The site on this target, a DUF1499 domain-containing protein from a Gemmatimonadota bacterium, posed a mixed chemical problem. A helix ran through a glycine-rich loop into a strand, placing backbone groups that needed hydrogen-bond partners among hydrophobic and positively charged side chains. The binder facing it was a nanobody of 113 residues.

Target sequence: MTLWSALTKGAVTTAPSSDDPDLCGRTYTIPFGDVWDAVVRLTAGGLRGWKMIRWDDDTGLVEAEVHGRMLNLTSDISVSVTLDVNAQTRVDLAARKRGRWGDLGANRRRVRRFVRELDRQLNASEDQILRTGRMGSAA

Starting nanobody: EVQLVESGGGVVQPGGSLRLSCVASRILVSDRQMAWYRQTPGNQRDWLATIVSGDPTFYADSVKGRFTVSRDNAKNTVYLQMNSLRPEDTALYYCRDNVYDYWGQGTLVTVSS

Here is the predicted structure of the unmutated complex.
Amino acid sequence: MTLWSALTKGAVTTAPSSDDPDLCGRTYTIPFGDVWDAVVRLTAGGLRGWKMIRWDDDTGLVEAEVHGRMLNLTSDISVSVTLDVNAQTRVDLAARKRGRWGDLGANRRRVRRFVRELDRQLNASEDQILRTGRMGSAA
Amino acid sequence: EVQLVESGGGVVQPGGSLRLSCVASRILVSDRQMAWYRQTPGNQRDWLATIVSGDPTFYADSVKGRFTVSRDNAKNTVYLQMNSLRPEDTALYYCRDNVYDYWGQGTLVTVSS
């Protein structure tokens, strides 16, 4: 991320095809229910600064306000848990800072932290995390 | 300074009940995402239950159906009603403001026959 992007961009999204390894989200071989429960645990209590606003167990969606410690950097973050075409569990995030100035990279760091903590909560092994995106699998 | 003070811990037999209280000062619990955690020696604090603005509640699987989180805004207090207590529920119980990361000092619950 360039300094100009950090000063002017306040939004990040994940996608399996992302060129940025921190923004690929996750595809797990772990069942939807277990992944969803871990997402709820993180947003309800596992991560500092998250305030749940809206959620739906059936669609696998959480909407949250996320508050920073300094500079009052507040973002709206959504977390989506879905089944992909191969019936694997997909987790994606979208984060947008409130206001018109950039987030100094905060939302990218929050996404990276969320994914790391989700892996930890699930005790996910390397073979339970499927590689995605244009980079393909390492072989 | 924000303070969270837990109380209501004690010794209880398996199958018994306790109600824990968390009294807040210098914040209003009505506006907060308030949570309960517990900790056994040598382990990380485990999340148990959260009450969010507007009073929806969320529970860890280990306590769902047995524990109930609630709040009384007039008393600025969050409660944890614990029913059907088991020896594995023995722990130090903490109240937390999840958004701003304020913690109480904890109240000890011991479940033993």

All structures and effects on binding were computed with a model, not measured. Numbering is sequential along each chain and follows no antibody scheme. Each step edited the baseline, the best design up to that point.

In the starting model, the nanobody's Gln33, Thr50, Arg96 and Asn98 hydrogen-bonded to the target's backbone. Its Val52, Pro56 and Phe58 gathered around target Trp55, while its CDR3 loop lay along target Arg48, Gly49, Lys51 and His67.

## Step 1: Asp31Gln

Asp31, in CDR1, only grazed target Lys51. Its replacement by the longer, neutral glutamine ranked worse. The model could not place the variant reliably, so lost attraction to the lysine was only a possible explanation.

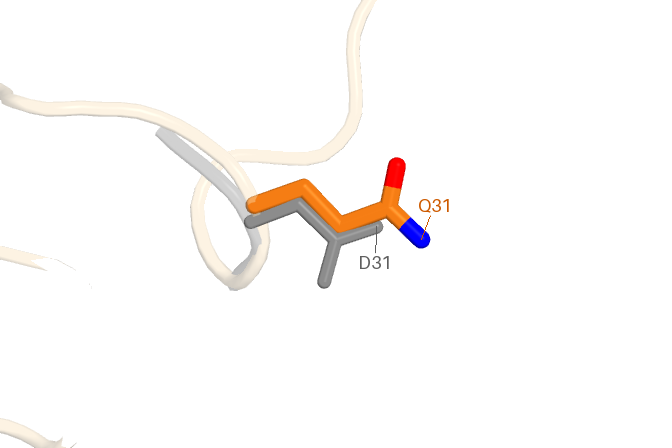
Asp31Gln, with no target residue near enough to draw; close-ups show the old side chain in gray, the new in orange and target residues in blue. Dashes in these pictures mark polar contacts in a single prediction; the description keeps to bonds found in a majority of the models.

## Step 2: Asp31Asn

Asparagine kept the shape of the same aspartate beside target Lys51 while removing its charge. This variant underperformed by a wide margin in silico. Its pose was again uncertain, leaving no contacts to explain the drop.

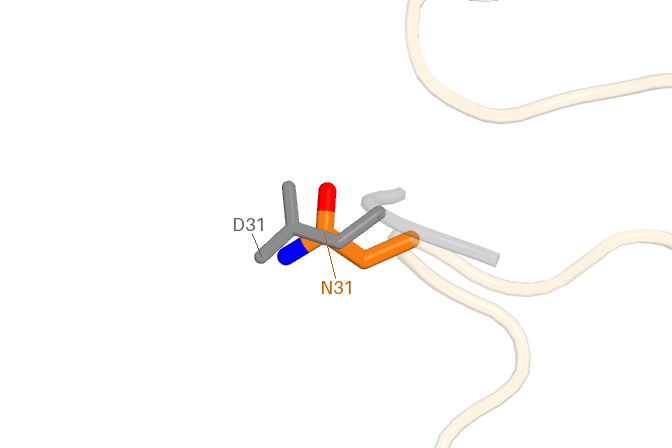
Asp31Asn, with no target residue close enough to appear.

## Step 3: Asn98Gly/Tyr100Phe

In CDR3, Asn98 bonded through its side chain to the backbone of target Ala44, and through its main chain to target Gly49. Tyr100 brushed target His67. The pair ranked far worse and gave no dependable pose. Glycine may have loosened the loop, but the edits could not be judged separately.

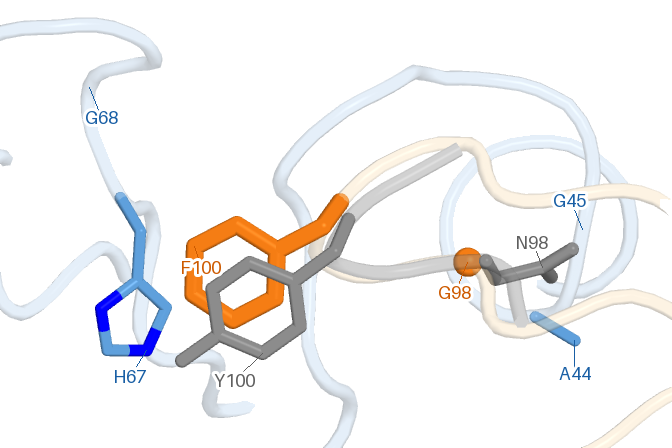
Asn98Gly/Tyr100Phe with target Ala44, Gly45, His67 and Gly68.

## Step 4: Asp101Glu

Asp101 of CDR3 rested against target Arg48, and glutamate lengthened it by a methylene. The design ranked worse, with an unresolved pose. Since the charge was unchanged, reach or loop geometry probably mattered.

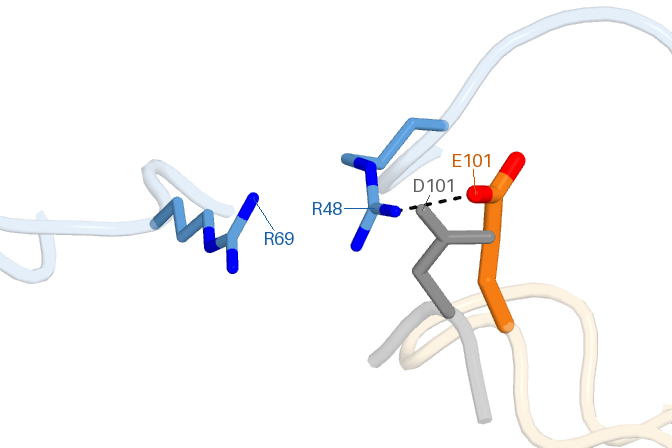
Asp101Glu beside target Arg48 and Arg69.

## Step 5: Arg32Glu

This edit reversed the charge of a CDR1 residue that had no lasting contact with the target. It outperformed the baseline in silico and was carried forward. Glu32 made no lasting contact either, so any explanation was indirect: a more negative loop might suit a site lined with arginine and lysine.

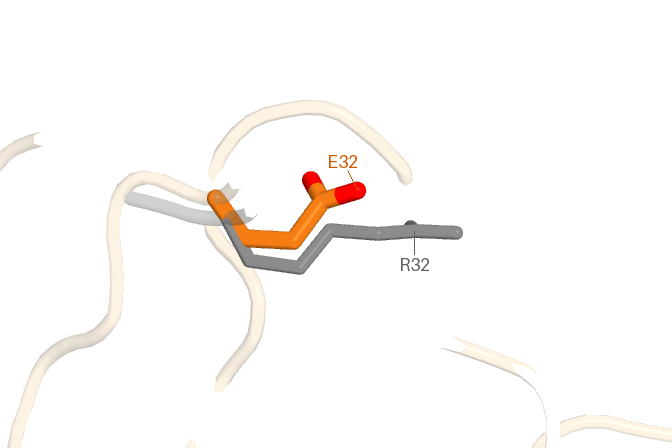
Arg32Glu, with no target residue within drawing distance.

## Step 6: Thr50Trp/Pro56Ile

In CDR2, Thr50 lay against target Ala44 and hydrogen-bonded to its backbone, while Pro56 leaned on target Trp55. Together the edits ranked far worse, and the model found no convincing placement. Tryptophan removed the hydroxyl and may have crowded the helix, although isoleucine could also have contributed.

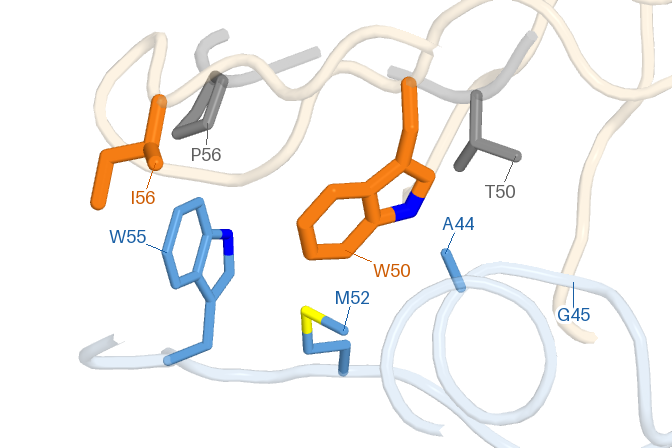
Thr50Trp/Pro56Ile with target Ala44, Gly45, Met52 and Trp55.

## Step 7: Asn98Thr

Asn98, bonded to the backbones of target Ala44 and Gly49, became a compact, branched threonine. The result ranked better and became the baseline.

Thr98 gave up the Ala44 bond, kept the main-chain bond to Gly49 and nestled against target Gly45. Its neighbour Val99 now touched target Gly49 and hydrogen-bonded through its main chain to both Gly49 and target Arg48. Threonine favors extended backbones and plausibly helped CDR3 align with the target loop. That seemed to outweigh the nanobody's Trp47 and Phe58 losing touch with target Gly45 and Ala44, respectively.

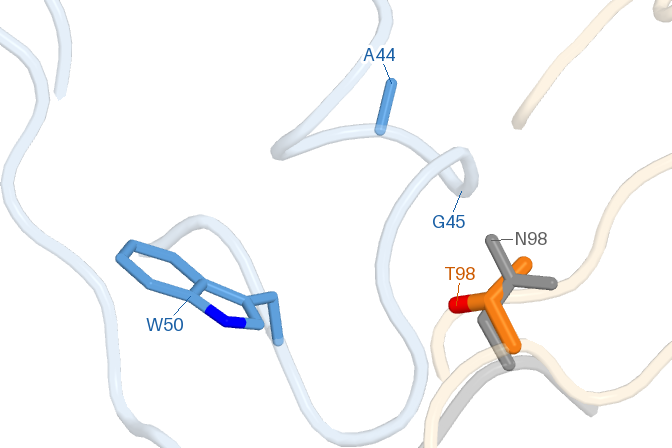
Asn98Thr among target Ala44, Gly45 and Trp50.

## Step 8: Gln33Asp

Gln33 of CDR1 hydrogen-bonded to the backbone of target Thr43, Ala44, Trp50 and Met52, and lay against Ala44 and Lys51. Aspartate underperformed badly in silico. No reliable pose emerged, but chemistry suggested a cause: aspartate is shorter and, unlike glutamine's amide, cannot donate hydrogen bonds to backbone carbonyls.

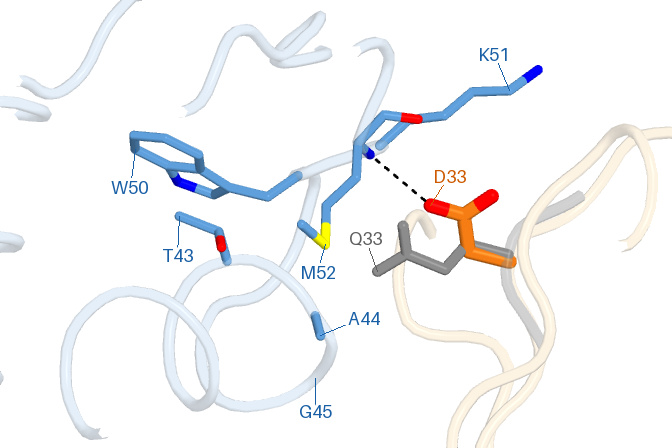
Gln33Asp with target Thr43, Ala44, Gly45, Trp50, Lys51 and Met52.

## Step 9: Val99Glu

Besides its main-chain bonds to target Arg48 and Gly49, Val99 fitted against Gly49, Lys51 and His67. Glutamate here ranked worse.

Glu99 formed a salt bridge with target Lys51 but lost the main-chain bonds and the contacts with Gly49 and His67. Thr98 left target Gly45 and bonded to the backbone of target Trp50, while Tyr100 settled on target His67. The ion pair apparently did not repay the disturbance to the loop.

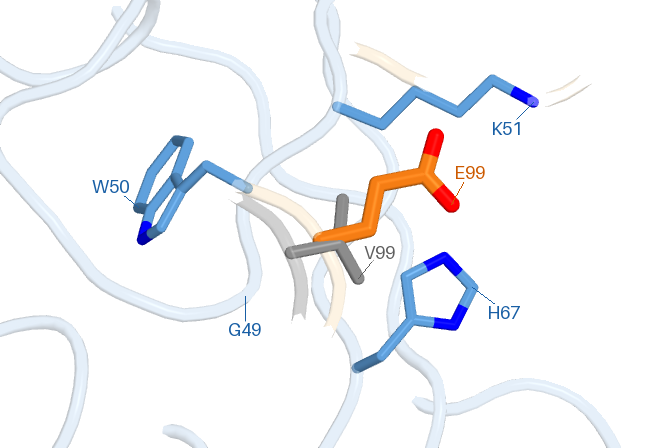
Val99Glu near target Gly49, Trp50, Lys51 and His67.

## Step 10: Thr50Val/Tyr100Asn

Thr50 touched target Ala44 and bonded to its backbone, and Tyr100 skimmed target Arg48 and His67. The combination ranked far worse than the baseline.

Val50, with a methyl in place of the hydroxyl, kept the contact but not the bond. Asn100 had no stable partner, and Gln33 slipped off target Lys51. The missing hydrogen bond was a plausible cause, though inseparable from the loss of the tyrosine ring.

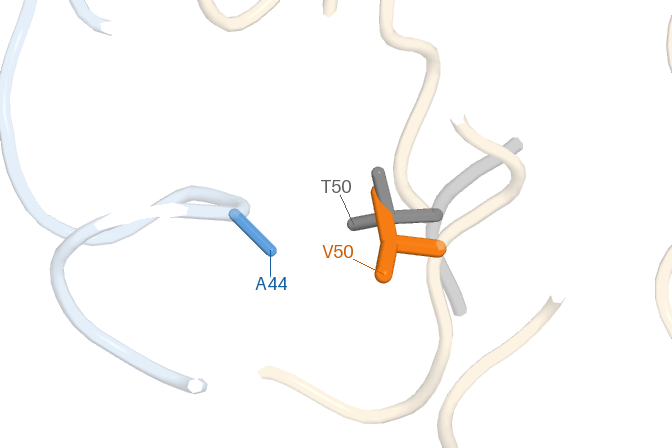
Thr50Val against target Ala44.

## Step 11: Leu28Asp/Pro56Gly

Leu28, in CDR1, had no persistent target contact, whereas Pro56 sat against target Trp55. This pair outperformed the baseline in silico, and both edits were kept.

Asp28 stayed clear of the target, Gly56 hardly reached Trp55, and Gln33 lost its bond to target Ala44. The contacts therefore did not explain the gain. Added negative charge or a more relaxed CDR2 turn might have helped, but neither edit was tested alone.

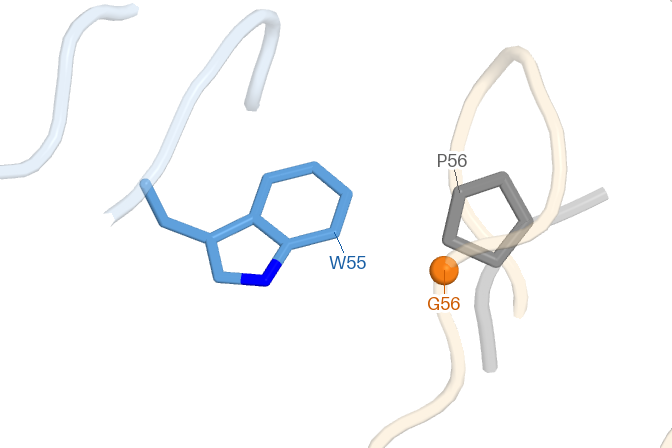
Pro56Gly next to target Trp55.

## Step 12: Phe58Tyr/Val99Leu

Phe58 of CDR2 covered target Val40, Met52 and Trp55. Val99 lay along target Gly49, Lys51 and His67, with main-chain bonds to Arg48 and Gly49. Enlarging both gave a design that ranked far worse and could not be positioned with confidence. A hydroxyl might have suited the hydrophobic patch poorly, or leucine might have disturbed CDR3.

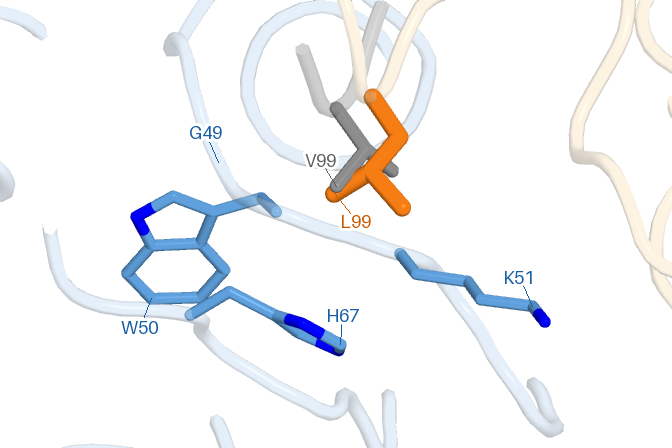
Val99Leu with target Gly49, Trp50, Lys51 and His67.

## Step 13: Thr98Gly

This edit removed the side chain that Thr98 held against target Gly45, beside its main-chain bond to target Gly49. In silico, the variant underperformed heavily.

Gly98 retained that bond, but the Gly45 contact vanished, as did the bond from Val99 to target Arg48. Gln33 and Phe58 regained their interactions with target Ala44 without making up the difference. Position 98 seemed to need a side chain to steady the loop.

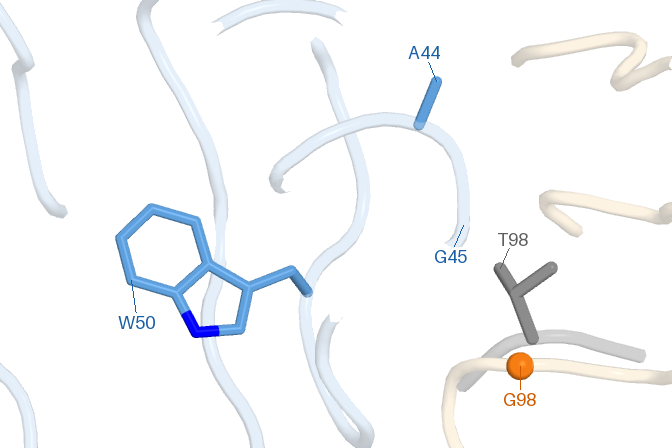
Thr98Gly with target Ala44, Gly45 and Trp50.

## Step 14: Val52Met/Tyr100Leu

The nanobody's Val52 contacted target Met52 and Trp55, and its Tyr100 lightly touched target His67. The double edit ranked far worse.

The new methionine kept valine's partners and also reached target Ile53, while Leu100 made no sustained contact. Val99 lost its main-chain bond to target Gly49, and the nanobody's Asp61 came near the like-charged target Asp37. These changes suggested a less favorable seating, for which either edit could have been responsible.

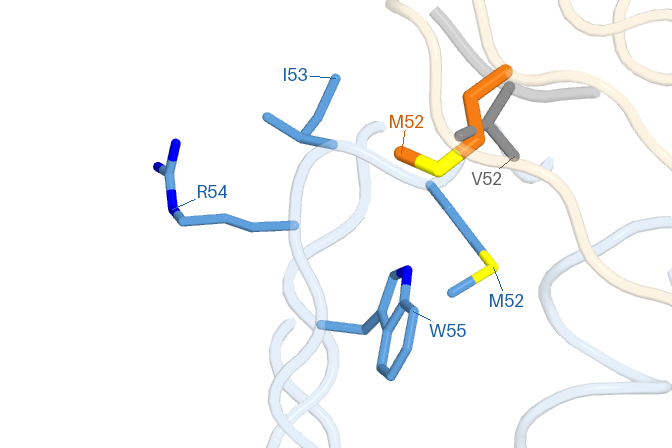
Val52Met facing target Met52, Ile53, Arg54 and Trp55.

## Step 15: Asp31Ala

In this baseline, Asp31 hydrogen-bonded to target Lys51 through its main chain. Alanine ranked about level and was not adopted. Ala31 made the same bond, which needed no carboxylate. Charge alone thus seemed a poor account of steps 1 and 2, although the baseline had since gained acidic residues nearby.

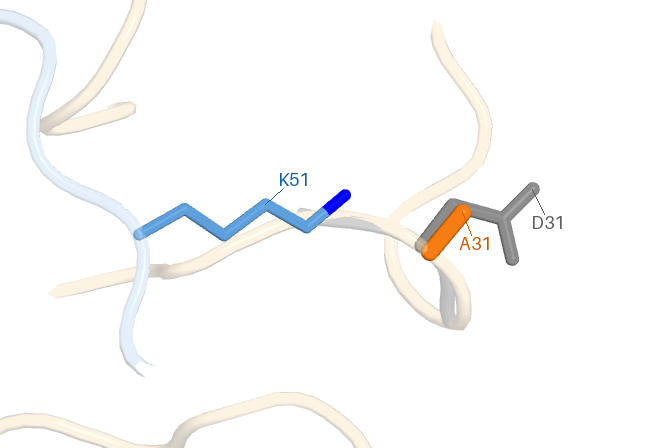
Asp31Ala beside target Lys51.

## Step 16: Val99Leu

Leucine was now tried alone at Val99, which bonded to target Arg48 and Gly49 and touched Gly49, Lys51 and His67. It ranked far worse.

Leu99 preserved everything except the main-chain bond to Arg48, and Gln33 recovered its bond to target Ala44. Glutamate had lost the same Arg48 bond, suggesting that valine's short, beta-branched shape set the backbone geometry. Leucine alone could have accounted for step 12, leaving the effect of Phe58Tyr unknown.

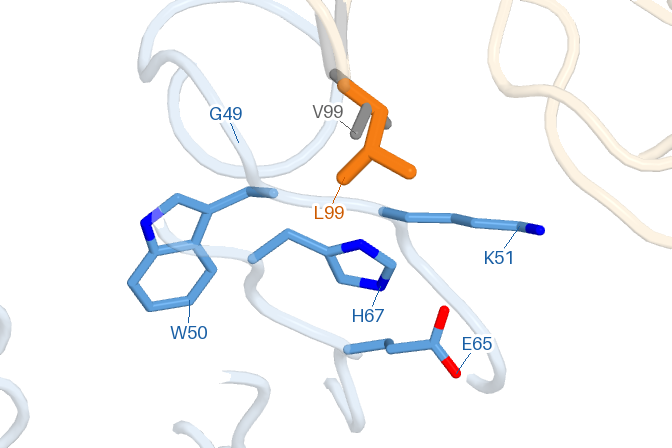
Val99Leu among target Gly49, Trp50, Lys51, Glu65 and His67.

## Step 17: Gly56Ile/Thr98His

Gly56 was only just in reach of target Trp55, while Thr98 touched target Gly45 and shared a main-chain bond with target Gly49. The pair underperformed sharply in silico.

Ile56 came no further into contact with Trp55. His98 kept threonine's interactions and added bonds to the backbone of target Ala44, Gly45 and Leu47, while Gln33 and Trp47 regained interactions with target Ala44 and Gly45, respectively. However, Val52 parted from target Met52, and Val99 no longer rested on target Gly49. Either larger side chain may have shifted the fit, and the extra hydrogen bonds did not compensate.

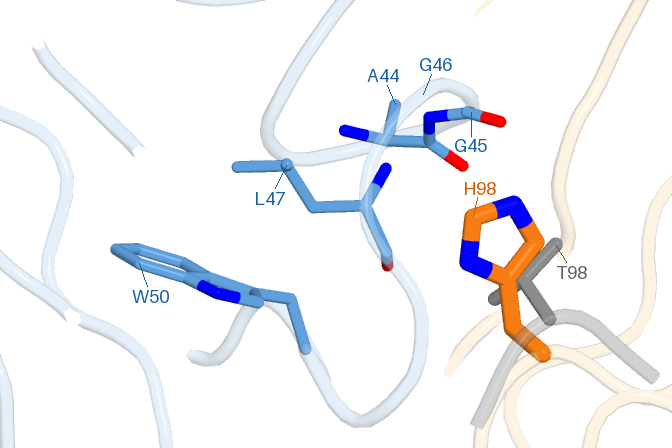
Thr98His with target Ala44, Gly45, Gly46, Leu47 and Trp50.

## What the predictions favored

The best design was the baseline from step 11, carrying Leu28Asp/Arg32Glu/Pro56Gly/Asn98Thr. It ranked far better than the starting nanobody, and its interface was predicted with confidence.

Final nanobody: EVQLVESGGGVVQPGGSLRLSCVASRIDVSDEQMAWYRQTPGNQRDWLATIVSGDGTFYADSVKGRFTVSRDNAKNTVYLQMNSLRPEDTALYYCRDTVYDYWGQGTLVTVSS

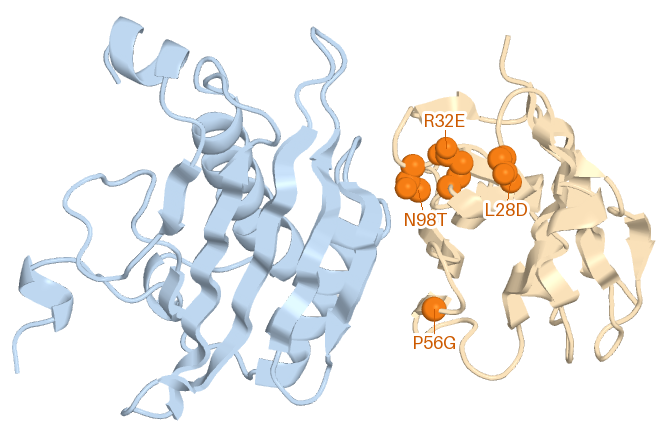
The final complex, with the target in pale blue, the binder in pale orange and side chains that differ from the start as orange spheres.

The predictions favored a binder that satisfied the target's backbone from Thr43 to Met52. On the nanobody, that meant a long, neutral amide at Gln33 and small, beta-branched residues at Thr98 and Val99, supported by the hydroxyl of Thr50 and by Arg96 bonding to target Gly45. The short, acidic Asp101 suited target Arg48.

Hydrophobic Val52 and Phe58 covered the patch around target Met52 and Trp55, and framework Trp47 lay against target Arg41. Away from direct contact, the model preferred glutamate to arginine at nanobody position 32, and accepted Asp28 together with Gly56.

The predictions disfavored aspartate at nanobody position 33, glycine at 98, longer side chains at 99 and 101, and amides at 31. Replacing Thr50 or Tyr100, or placing isoleucine at 56, also ranked worse, though these were only tried in pairs. Above all, a new salt bridge or hydrogen bond brought no predicted benefit when it came at the cost of CDR3's close fit along target Arg48 and Gly49.